# Recognizing the surface of an arylamine N-acetyltransferase

A helical arginine stood out on arylamine N-acetyltransferase 1 from Gallaecimonas, where a loop and a helix of a 63-residue minibinder converged on it. The binder's first helix also met an aromatic patch, while its second lay along a target strand.

Target sequence: MLTKTQLQQYLDRLELDRPASLPQLHLAHLRHLPFENLDITFKRPIVLGHDPILGKLLNEQRGGFCYELNYGFYCLLRTLGFEVALIQARVFDGEGKPGPDFDHMLLKVEHAGQRWLADVGFGDSFQEPLALIEGEQREMGGRFLLSRQQEHWLMQRDDKAALLIDPRPRDLAEFTQMAAWHQGPSSHFTRKAICSMATASGRISLSDNQLLVTHQGERSTLAVRDEGHYRQLLAKHFQVQLPFADVAGWLAKWQ

Starting binder: RRYRYRNDDDDPRYEGLTPEERRRYNYFFYRMIIGDRDYTPGLTYEATPESDADAERLLELQE

Co-folded model of the target and the binder:
């Protein structure tokens, strides 16, 4: 799945050596490869394919959105010998209404006689794999309640519906139409530049012209001064390099 | 005191959205991606010199 070179590049980005456990891989991924939609914001097409995704994550020092991050992680886990499948989920809107099929991609892992959910592409959610069993599980990201709904699983986080998960294995190509929709004018992703990553003590997020920092429950925001500052913050805190030319025009819109 | 909220009524990002669409947009980004459980729809963040200093302090504590 990954070449030997790609595997080493991936582990280097995660600051991990082999062997690493599934929870260690999951947490390292969340802390080293950010959720970012910057291709969409700066109108660069995202192509869901093996080579484009891995090239972006490993050779271009980028993060990605849910499909890219979870596909990359799928490739890493398969190369390390895990039994893993791509699965789709519908994302709830905070008012109890689920979005469309394929709105989100995550992973199902068969490991140690148990099925696990893994997700390194949702943003702020569970930081360690969840056992795919009915009931409440508590971990660093909060309280998660899983329940069966016919052939699907409902995941609630801190008493709010978050995902309606279809555990049937899927192919990457099945997400192409929804990924294209997310690049269109009706999608949330076209209206804000975001780069967000977990840290050991909380979370750091670059949102247009502001950097939001959460440390042990305390939160503050810092104004981004100009393109140089924006690029410095991406490189220092997110290990992201942008090849794009017109970041200054974007930042000026939000003053 | 770590930062201020400001009203997002004239924010150009929301031009052309209904109030419902704006709530869904802000829920997705601020509560689900950024993880701010205290975020209230209809507001956005505003940096101040005090919040800049607090953010720099928080960054140093992580280092």
């Amino acid at each position: 799945m990954l070449t030997k070179t790609q595997l080493q590049q991936y582990l280097d980005r995660l600051e991990l050596d082999r062997p690493a456990s599934l929870p260690q891989l999951h947490l390292a991924h969340l802390r080293h490869l950010p959720f970012e939609n910057l291709d969409i914001t700066f109108k660069r097409p995202i192509v869901l394919g093996h080579d484009p995704i891995l090239g972006k994550l490993l050779n271009e020092q980028r993060g990605g959105f849910c499909y890219e991050l979870n596909y990359g992680f799928y490739c890493l886990l398969r190369t390390l010998g895990f039994e893993v499948a791509l699965i789709q989920a519908r994302v709830f809107d905070g008012e109890g209404k689920p979005g469309p099929d394929f709105d989100h991609m995550l992973l199902k892992v068969e490991h140690a006689g148990q099925r696990w959910l893994a997700d390194v592409g949702f943003g702020d959610s569970f930081q360690e794999p969840l056992a795919l069993i009915e009931g409440e599980q508590r971990e660093m990201g909060g309280r998660f309640l899983l329940s069966r709904q016919q052939e699907h699983w409902l995941m609630q986080r801190d008493d709010k519906a978050a995902l309606l998960i279809d555990p049937r294995p899927r192919d990457l190509a099945e997400f192409t139409q929804m990924a294209a929709w997310h690049q269109g004018p009706s999608s949330h992703f076209t209206r804000k530049a975001i780069c967000s990553m977990a840290t050991a003590s909380g979370r750091i997020s670059l949102s247009d012209n502001q950097l939001l920092v959460t440390h042990q429950g305390e939160r503050s925001t810092l104004a981004v001064r100009d393109e140089g500052h924006y690029r410095q913050l991406l490189a220092k805190h997110f290990q992201v390099q942008l090849p794009f030319a017109d970041v200054a025009g974007w930042l000026a819109k939000w003053q | 005191r770590r930062y201020r909220y400001r009203n997002d009524d004239d924010d150009p990002r929301y031009e052309g959205l209904t109030p419902e669409e704006r709530r869904r947009y802000n829920y997705f980004f601020y509560r689900m991606i950024i993880g701010d459980r205290d975020y209230t729809p209809g507001l956005t963040y505003e940096a101040t010199p005090e919040s800049d200093a607090d953010a720099e302090r928080l960054l140093e504590l992580q280092e």

Every structure and outcome here was computed, and none was confirmed by experiment. Each trial edited the current lead, initially the starting binder.

## The first helix and its flanking contacts

Trial 1 made F29Y, at a binder phenylalanine resting against the target's His188, Phe189, Lys192 and Ile194. Predicted binding was unchanged, and the edit was not kept. Tyrosine hydrogen-bonded to the backbones of His188 and Lys192 but left Phe189, perhaps an even trade.

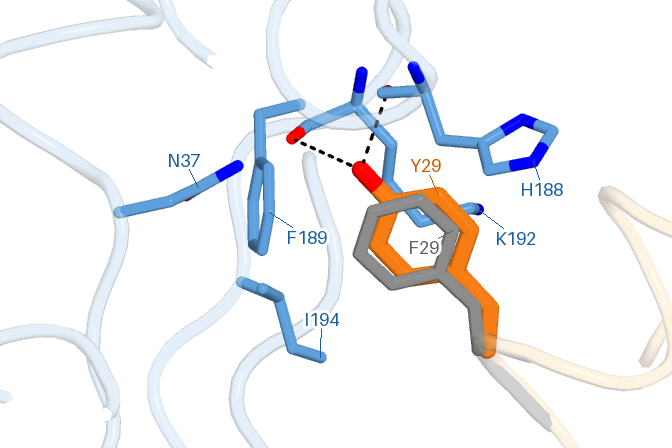
F29Y near target His188, Phe189 and Lys192, with the old side chain gray, the new one orange and target residues blue. Each close-up shows one of several predicted models, with close polar atoms joined by dashes; the text follows the consensus of the predictions, so the two can differ.

In trial 2, M32Y replaced a methionine that touched target Val91 and Phe122 and shared a backbone hydrogen bond with Asp124. The variant was about as likely to bind, by the model. Tyrosine preserved those contacts and reached target Ala162, suggesting spare room that offered little reward.

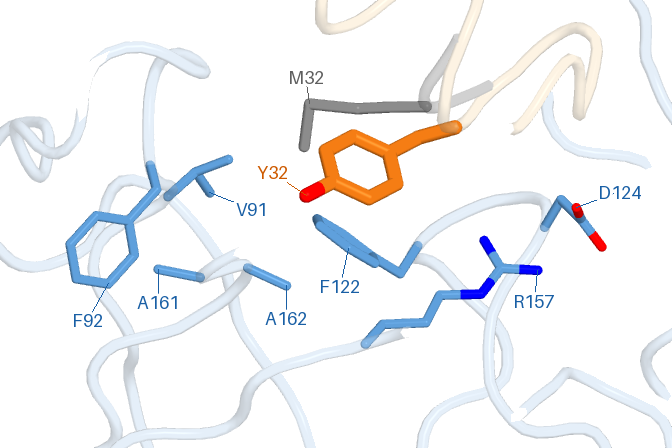
M32Y beside target Val91, Phe122, Asp124 and Ala162.

Trial 3, Y27P, removed a helical tyrosine lying on target Asp93 and Gly94. Predicted binding was greatly reduced, and no reliable complex emerged. Proline lacks the amide hydrogen that a helix needs, so it may have distorted the backbone besides removing the ring.

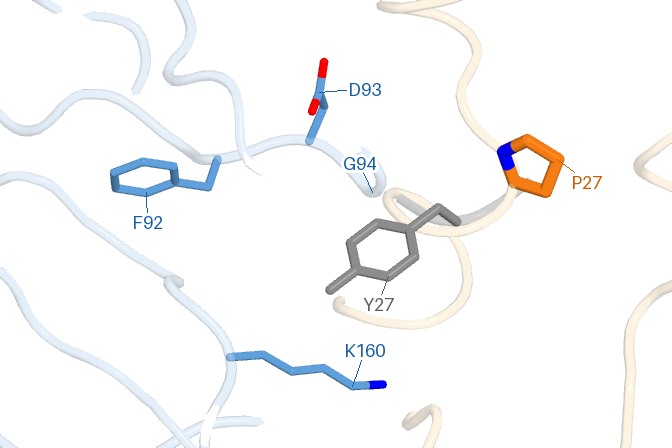
Y27P near target Asp93 and Gly94.

Trial 4 combined R37Y+E46M+A47Y+D52L. Binder Arg37 had formed salt bridges with target Asp124 and Asp158, while Glu46 grazed target Gln210 and Thr221. Binder Ala47 touched target Thr221 and Ala223, and Asp52 hydrogen-bonded to the latter's backbone. The result was expected to be a much weaker binder. Tyr37 exchanged salt bridges for hydrogen bonds, Leu52 lost the Ala223 bond, and Tyr47 reached target Leu212 as binder Tyr45 left it. Crowding or lost polar contacts could have contributed.

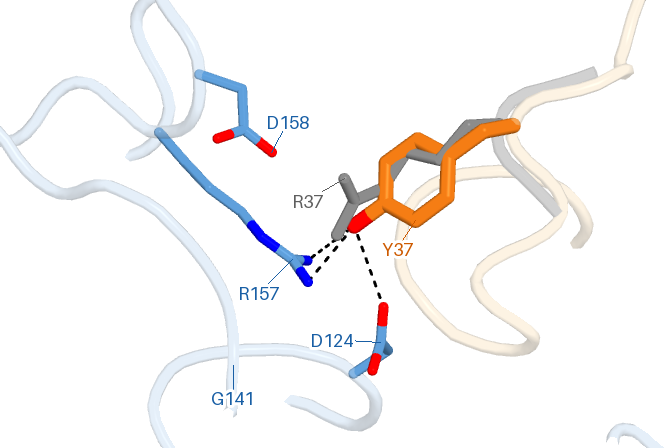
R37Y among target Asp124, Arg157 and Asp158.

L17F+Y30D+A47S+A55K followed in trial 5. Binder Leu17 had touched target Arg191, Tyr30 had hydrogen-bonded to target Lys192, and both alanines lay against the strand around target Thr221. By the model, binding became far less likely, with no dependable placement. Lysine may have been too large for position 55, though no edit was isolated.

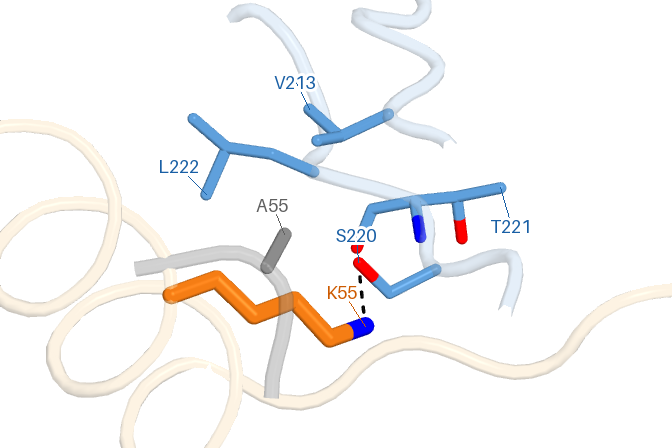
A55K against target Val213, Ser220, Thr221 and Leu222.

Trial 6 introduced R13L+E15I+I34W+R57N. Binder Arg13 and Arg57 had paired with target Asp208 and Glu218, respectively. The Glu15 backbone bonded to target Arg191, and Ile34 nestled against target Ile194 and Ser205. Predicted binding was sharply reduced, leaving the pose uncertain. Tryptophan's bulk and the missing charge pairs were both plausible causes.

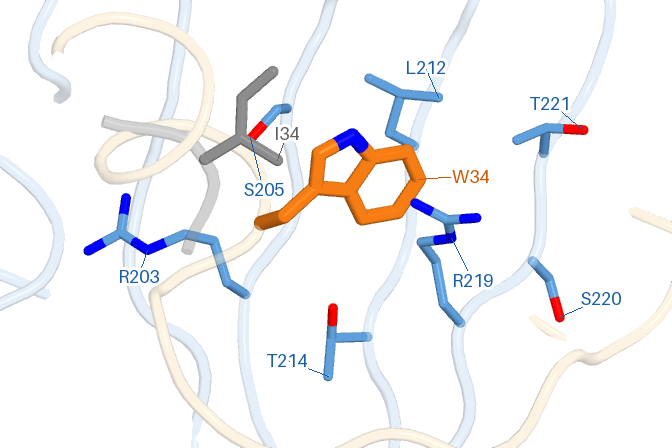
I34W near target Arg203, Ser205 and Leu212.

In trial 7, I33V shortened a residue that touched target Phe35 and bonded through its backbone to target Arg203. Predicted binding held steady. Valine retained Phe35, met target Ile194 and made backbone bonds to target Asp124 and Ser196 instead, so the extra carbon seemed dispensable.

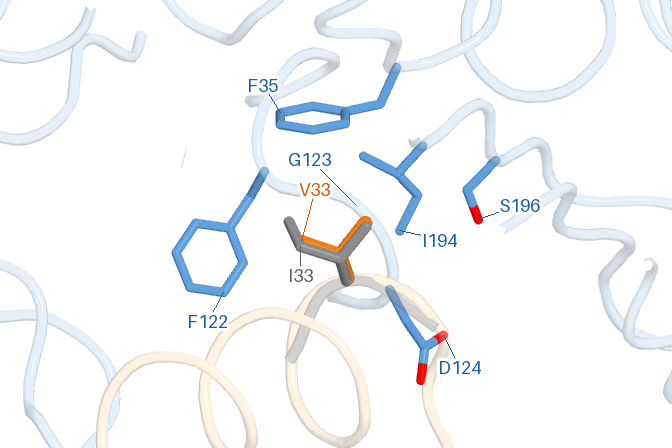
I33V among target Phe35, Asp124, Ile194 and Ser196.

Trial 8 applied R23Y to an arginine paired with target Glu95. The variant was expected to bind about equally well. Tyrosine found no lasting partner, suggesting that this salt bridge contributed little.

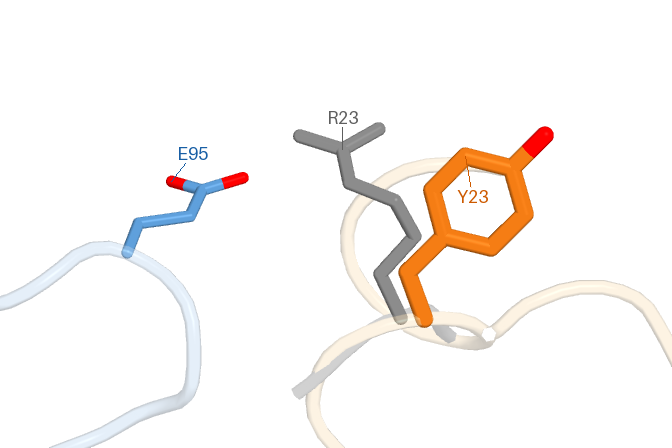
R23Y beside target Glu95.

Trial 9 made P12V+Y25V+G35Y+D52L. Binder Pro12 had rested on target Trp254, and Tyr25 on target His188, Arg191 and Lys192. Gly35 skimmed target Asp124 and Arg219, while Asp52 bonded to target Ala223. This was predicted to be a far weaker binder, and it could not be placed with confidence. Losing Tyr25's ring and its hydrogen bonds to the target backbone was one possible cause.

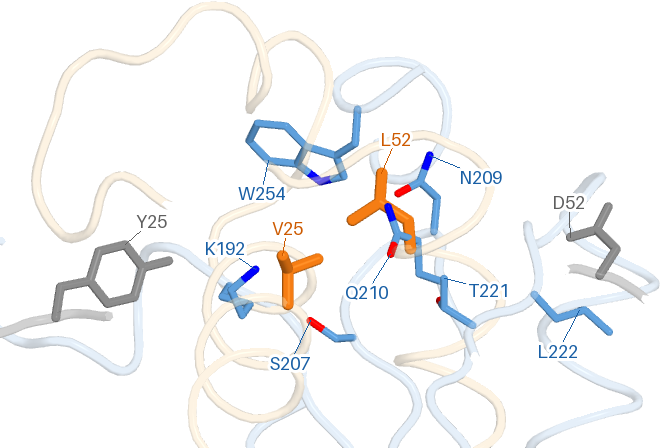
Y25V+D52L, with the variant laid onto the earlier pose, near target Lys192, Thr221 and Leu222.

Trial 10, R37H, changed only the arginine bridging target Asp124 and Asp158, close to target Arg157. Predicted binding was unchanged. Histidine hydrogen-bonded to Asp124, and relief from the neighboring positive charge may have offset the lost salt bridges.

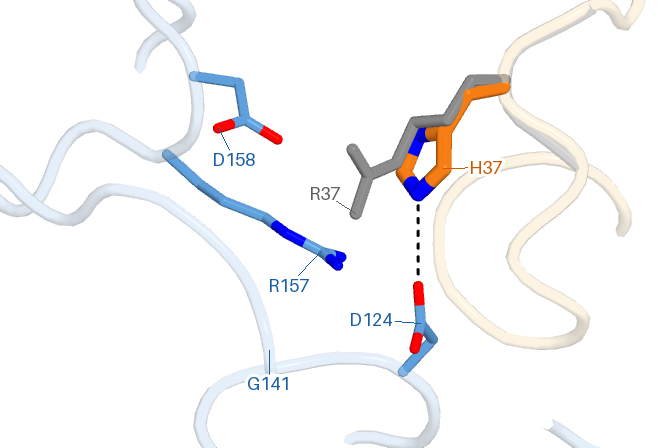
R37H among target Asp124, Arg157 and Asp158.

With I34L, trial 11 moved the branch of the side chain facing target Ile194 and Ser205. Binding was no more or less likely, by the model. Leucine touched the same residues, consistent with a site accepting either shape. The starting binder was still the current lead.

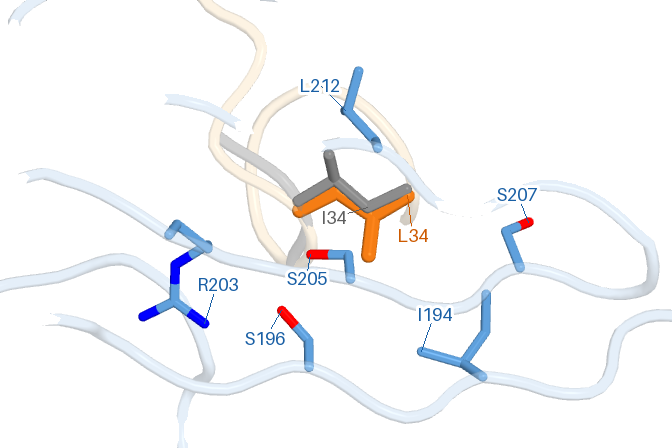
I34L against target Ile194 and Ser205.

## The target strand around Thr221 and the binder's loops

Trial 12 made A47P, at the loop alanine touching target Thr221 and Ala223. Predicted binding was improved, and the variant became the current lead. Proline kept both contacts and added target Gln210 and Leu222. Its ring probably covered this surface more fully than a methyl group could.

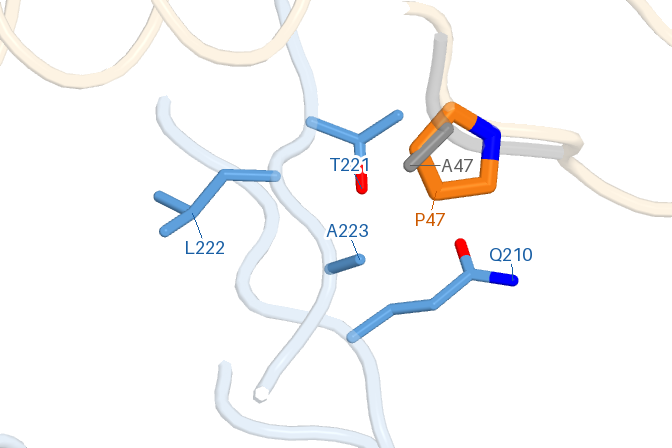
A47P against target Gln210, Thr221, Leu222 and Ala223.

Trial 13 combined R13S+M32N+P47T+Q62M. Binder Arg13 had paired with target Asp208 but lay near the like-charged target Lys192. Met32 touched target Val91 and Phe122, Pro47 covered its new patch, and Gln62 made hydrogen bonds to target Thr199 and Thr214. The variant was expected to be a stronger binder, and all four edits were carried forward.

Ser13 hydrogen-bonded to Asp208 and the target's Arg191 backbone, presumably without the repulsion. Asn32 kept Phe122 and the backbone bond to target Asp124, Thr47 retained proline's partners, and Met62 lay on target Thr199 and His215. Binder Tyr3 also gained contact with target Leu212 and Val213 and a hydrogen bond to Thr214. No single edit could be credited.

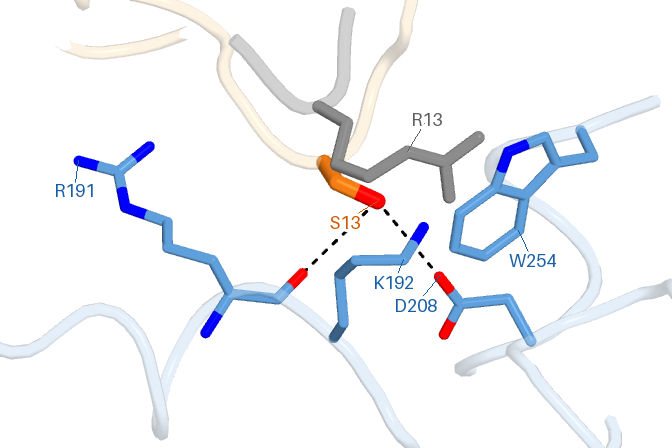
R13S near target Arg191, Lys192 and Asp208.

Trial 14 introduced S13N+Y14D+D52M+L59R. Binder Ser13 had bonded to target Arg191 and Asp208, and Tyr14 leaned on target Arg191 and Lys192. Asp52 held the strand, while Leu59 touched target Leu211 and Val213. Predicted binding was greatly reduced. Asn13 lost the hydrogen bonds, Asp14 and Met52 had no steady partners, and Arg59 shifted to target Leu222, suggesting that both the loop and the second helix had loosened.

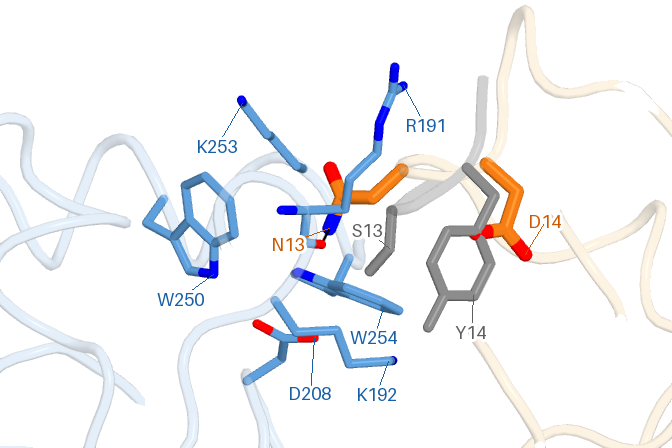
S13N+Y14D near target Arg191, Lys192, Asp208 and Trp250.

In trial 15, Y27T+N32Y+I34M+G35K altered the end of the first helix. Binder Tyr27 had touched target Asp93 and Gly94, Asn32 met target Phe122 and Asp124, and Ile34 lay on target Ile194, Ser205 and Leu212. Gly35 made only glancing contact. The model made this variant much less likely to bind. Tyr32 moved toward target Phe35, Met34 nearly lost contact, and Lys35 met target Asp124 and Arg203. The segment apparently shifted, though tyrosine at position 32 had been tolerated alone.

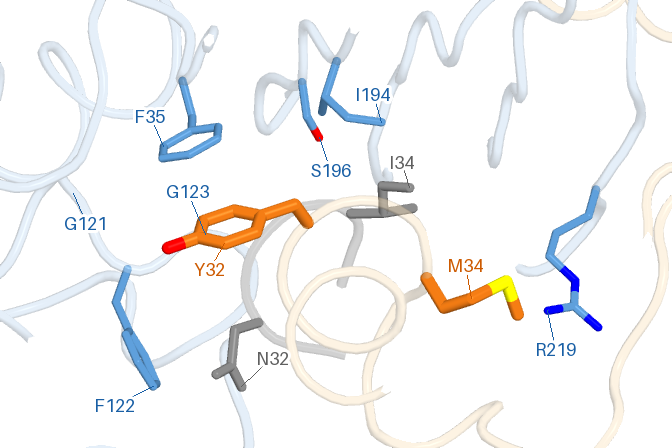
N32Y+I34M, with the old binder laid onto the new pose, near target Phe35, Phe122, Ile194 and Arg219.

Trial 16, S51A, removed a hydroxyl that hydrogen-bonded to target Thr221. Predicted binding was reduced. Alanine kept only the backbone bond to target Ser220, and binder Tyr3 lost its recently gained contacts. The hydroxyl probably helped fasten the second helix to the strand.

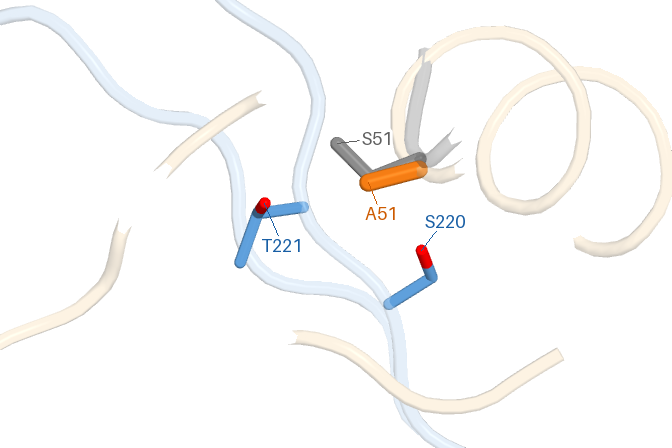
S51A beside target Ser220 and Thr221.

Trial 17 made P12Q+E15Y+Y25G+D52F. Binder Pro12 had touched target Lys253 and Trp254, Glu15 and Tyr25 engaged target Arg191, and Asp52 bonded to the backbones of target Thr221 and Ala223. A weaker binder was expected. Tyr15 preserved its backbone bond, but Gln12 disengaged, Gly25 merely brushed target His188, and Phe52 rested on target Leu222 without hydrogen bonds. Any of these losses could have mattered.

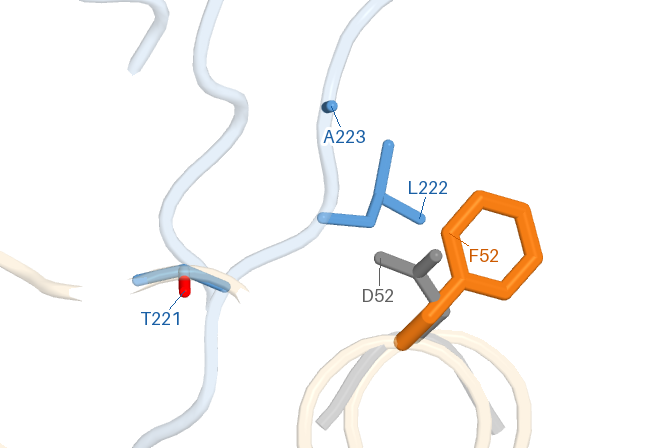
D52F against target Thr221, Leu222 and Ala223.

## The interface as a whole

The best design came from trial 13 and carried R13S+M32N+A47T+Q62M relative to the start. Its predicted binding was greatly improved overall, and its interface was modelled with confidence.

Final binder: RRYRYRNDDDDPSYEGLTPEERRRYNYFFYRNIIGDRDYTPGLTYETTPESDADAERLLELME

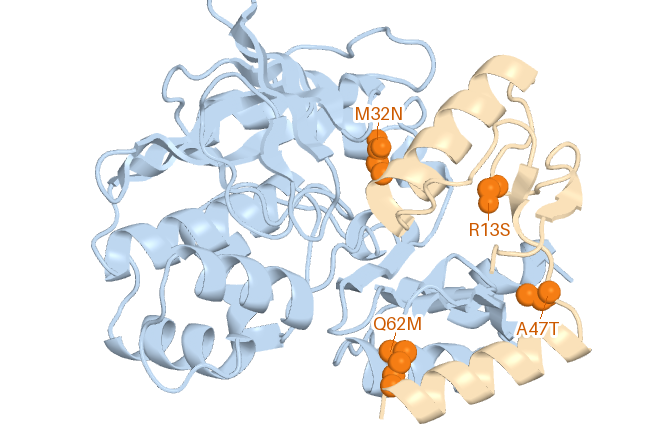
The final complex, with the target pale blue, the binder pale orange and side chains differing from the start as orange spheres.

Along the target's Thr221 strand, the predictions favored a hydrogen-bonding serine at binder position 51 and a compact residue at 47, either proline or, within a group of edits, threonine. In the first helix, they accepted phenylalanine or tyrosine at 29 and modest branched hydrophobic side chains at 33 and 34. Position 32 accommodated varied side chains where its backbone bond to target Asp124 survived, and the salt bridges from 23 and 37 were individually dispensable.

Less certainly, because these edits came in groups, the predictions favored a small polar residue at binder position 13, tyrosine at 25, aspartate at 52 and nonpolar residues at 55, 59 and 62. They argued against proline at 27 and, more tentatively, against bulky replacements at 34, 35 and 47 or positive charges on the second helix's packing face.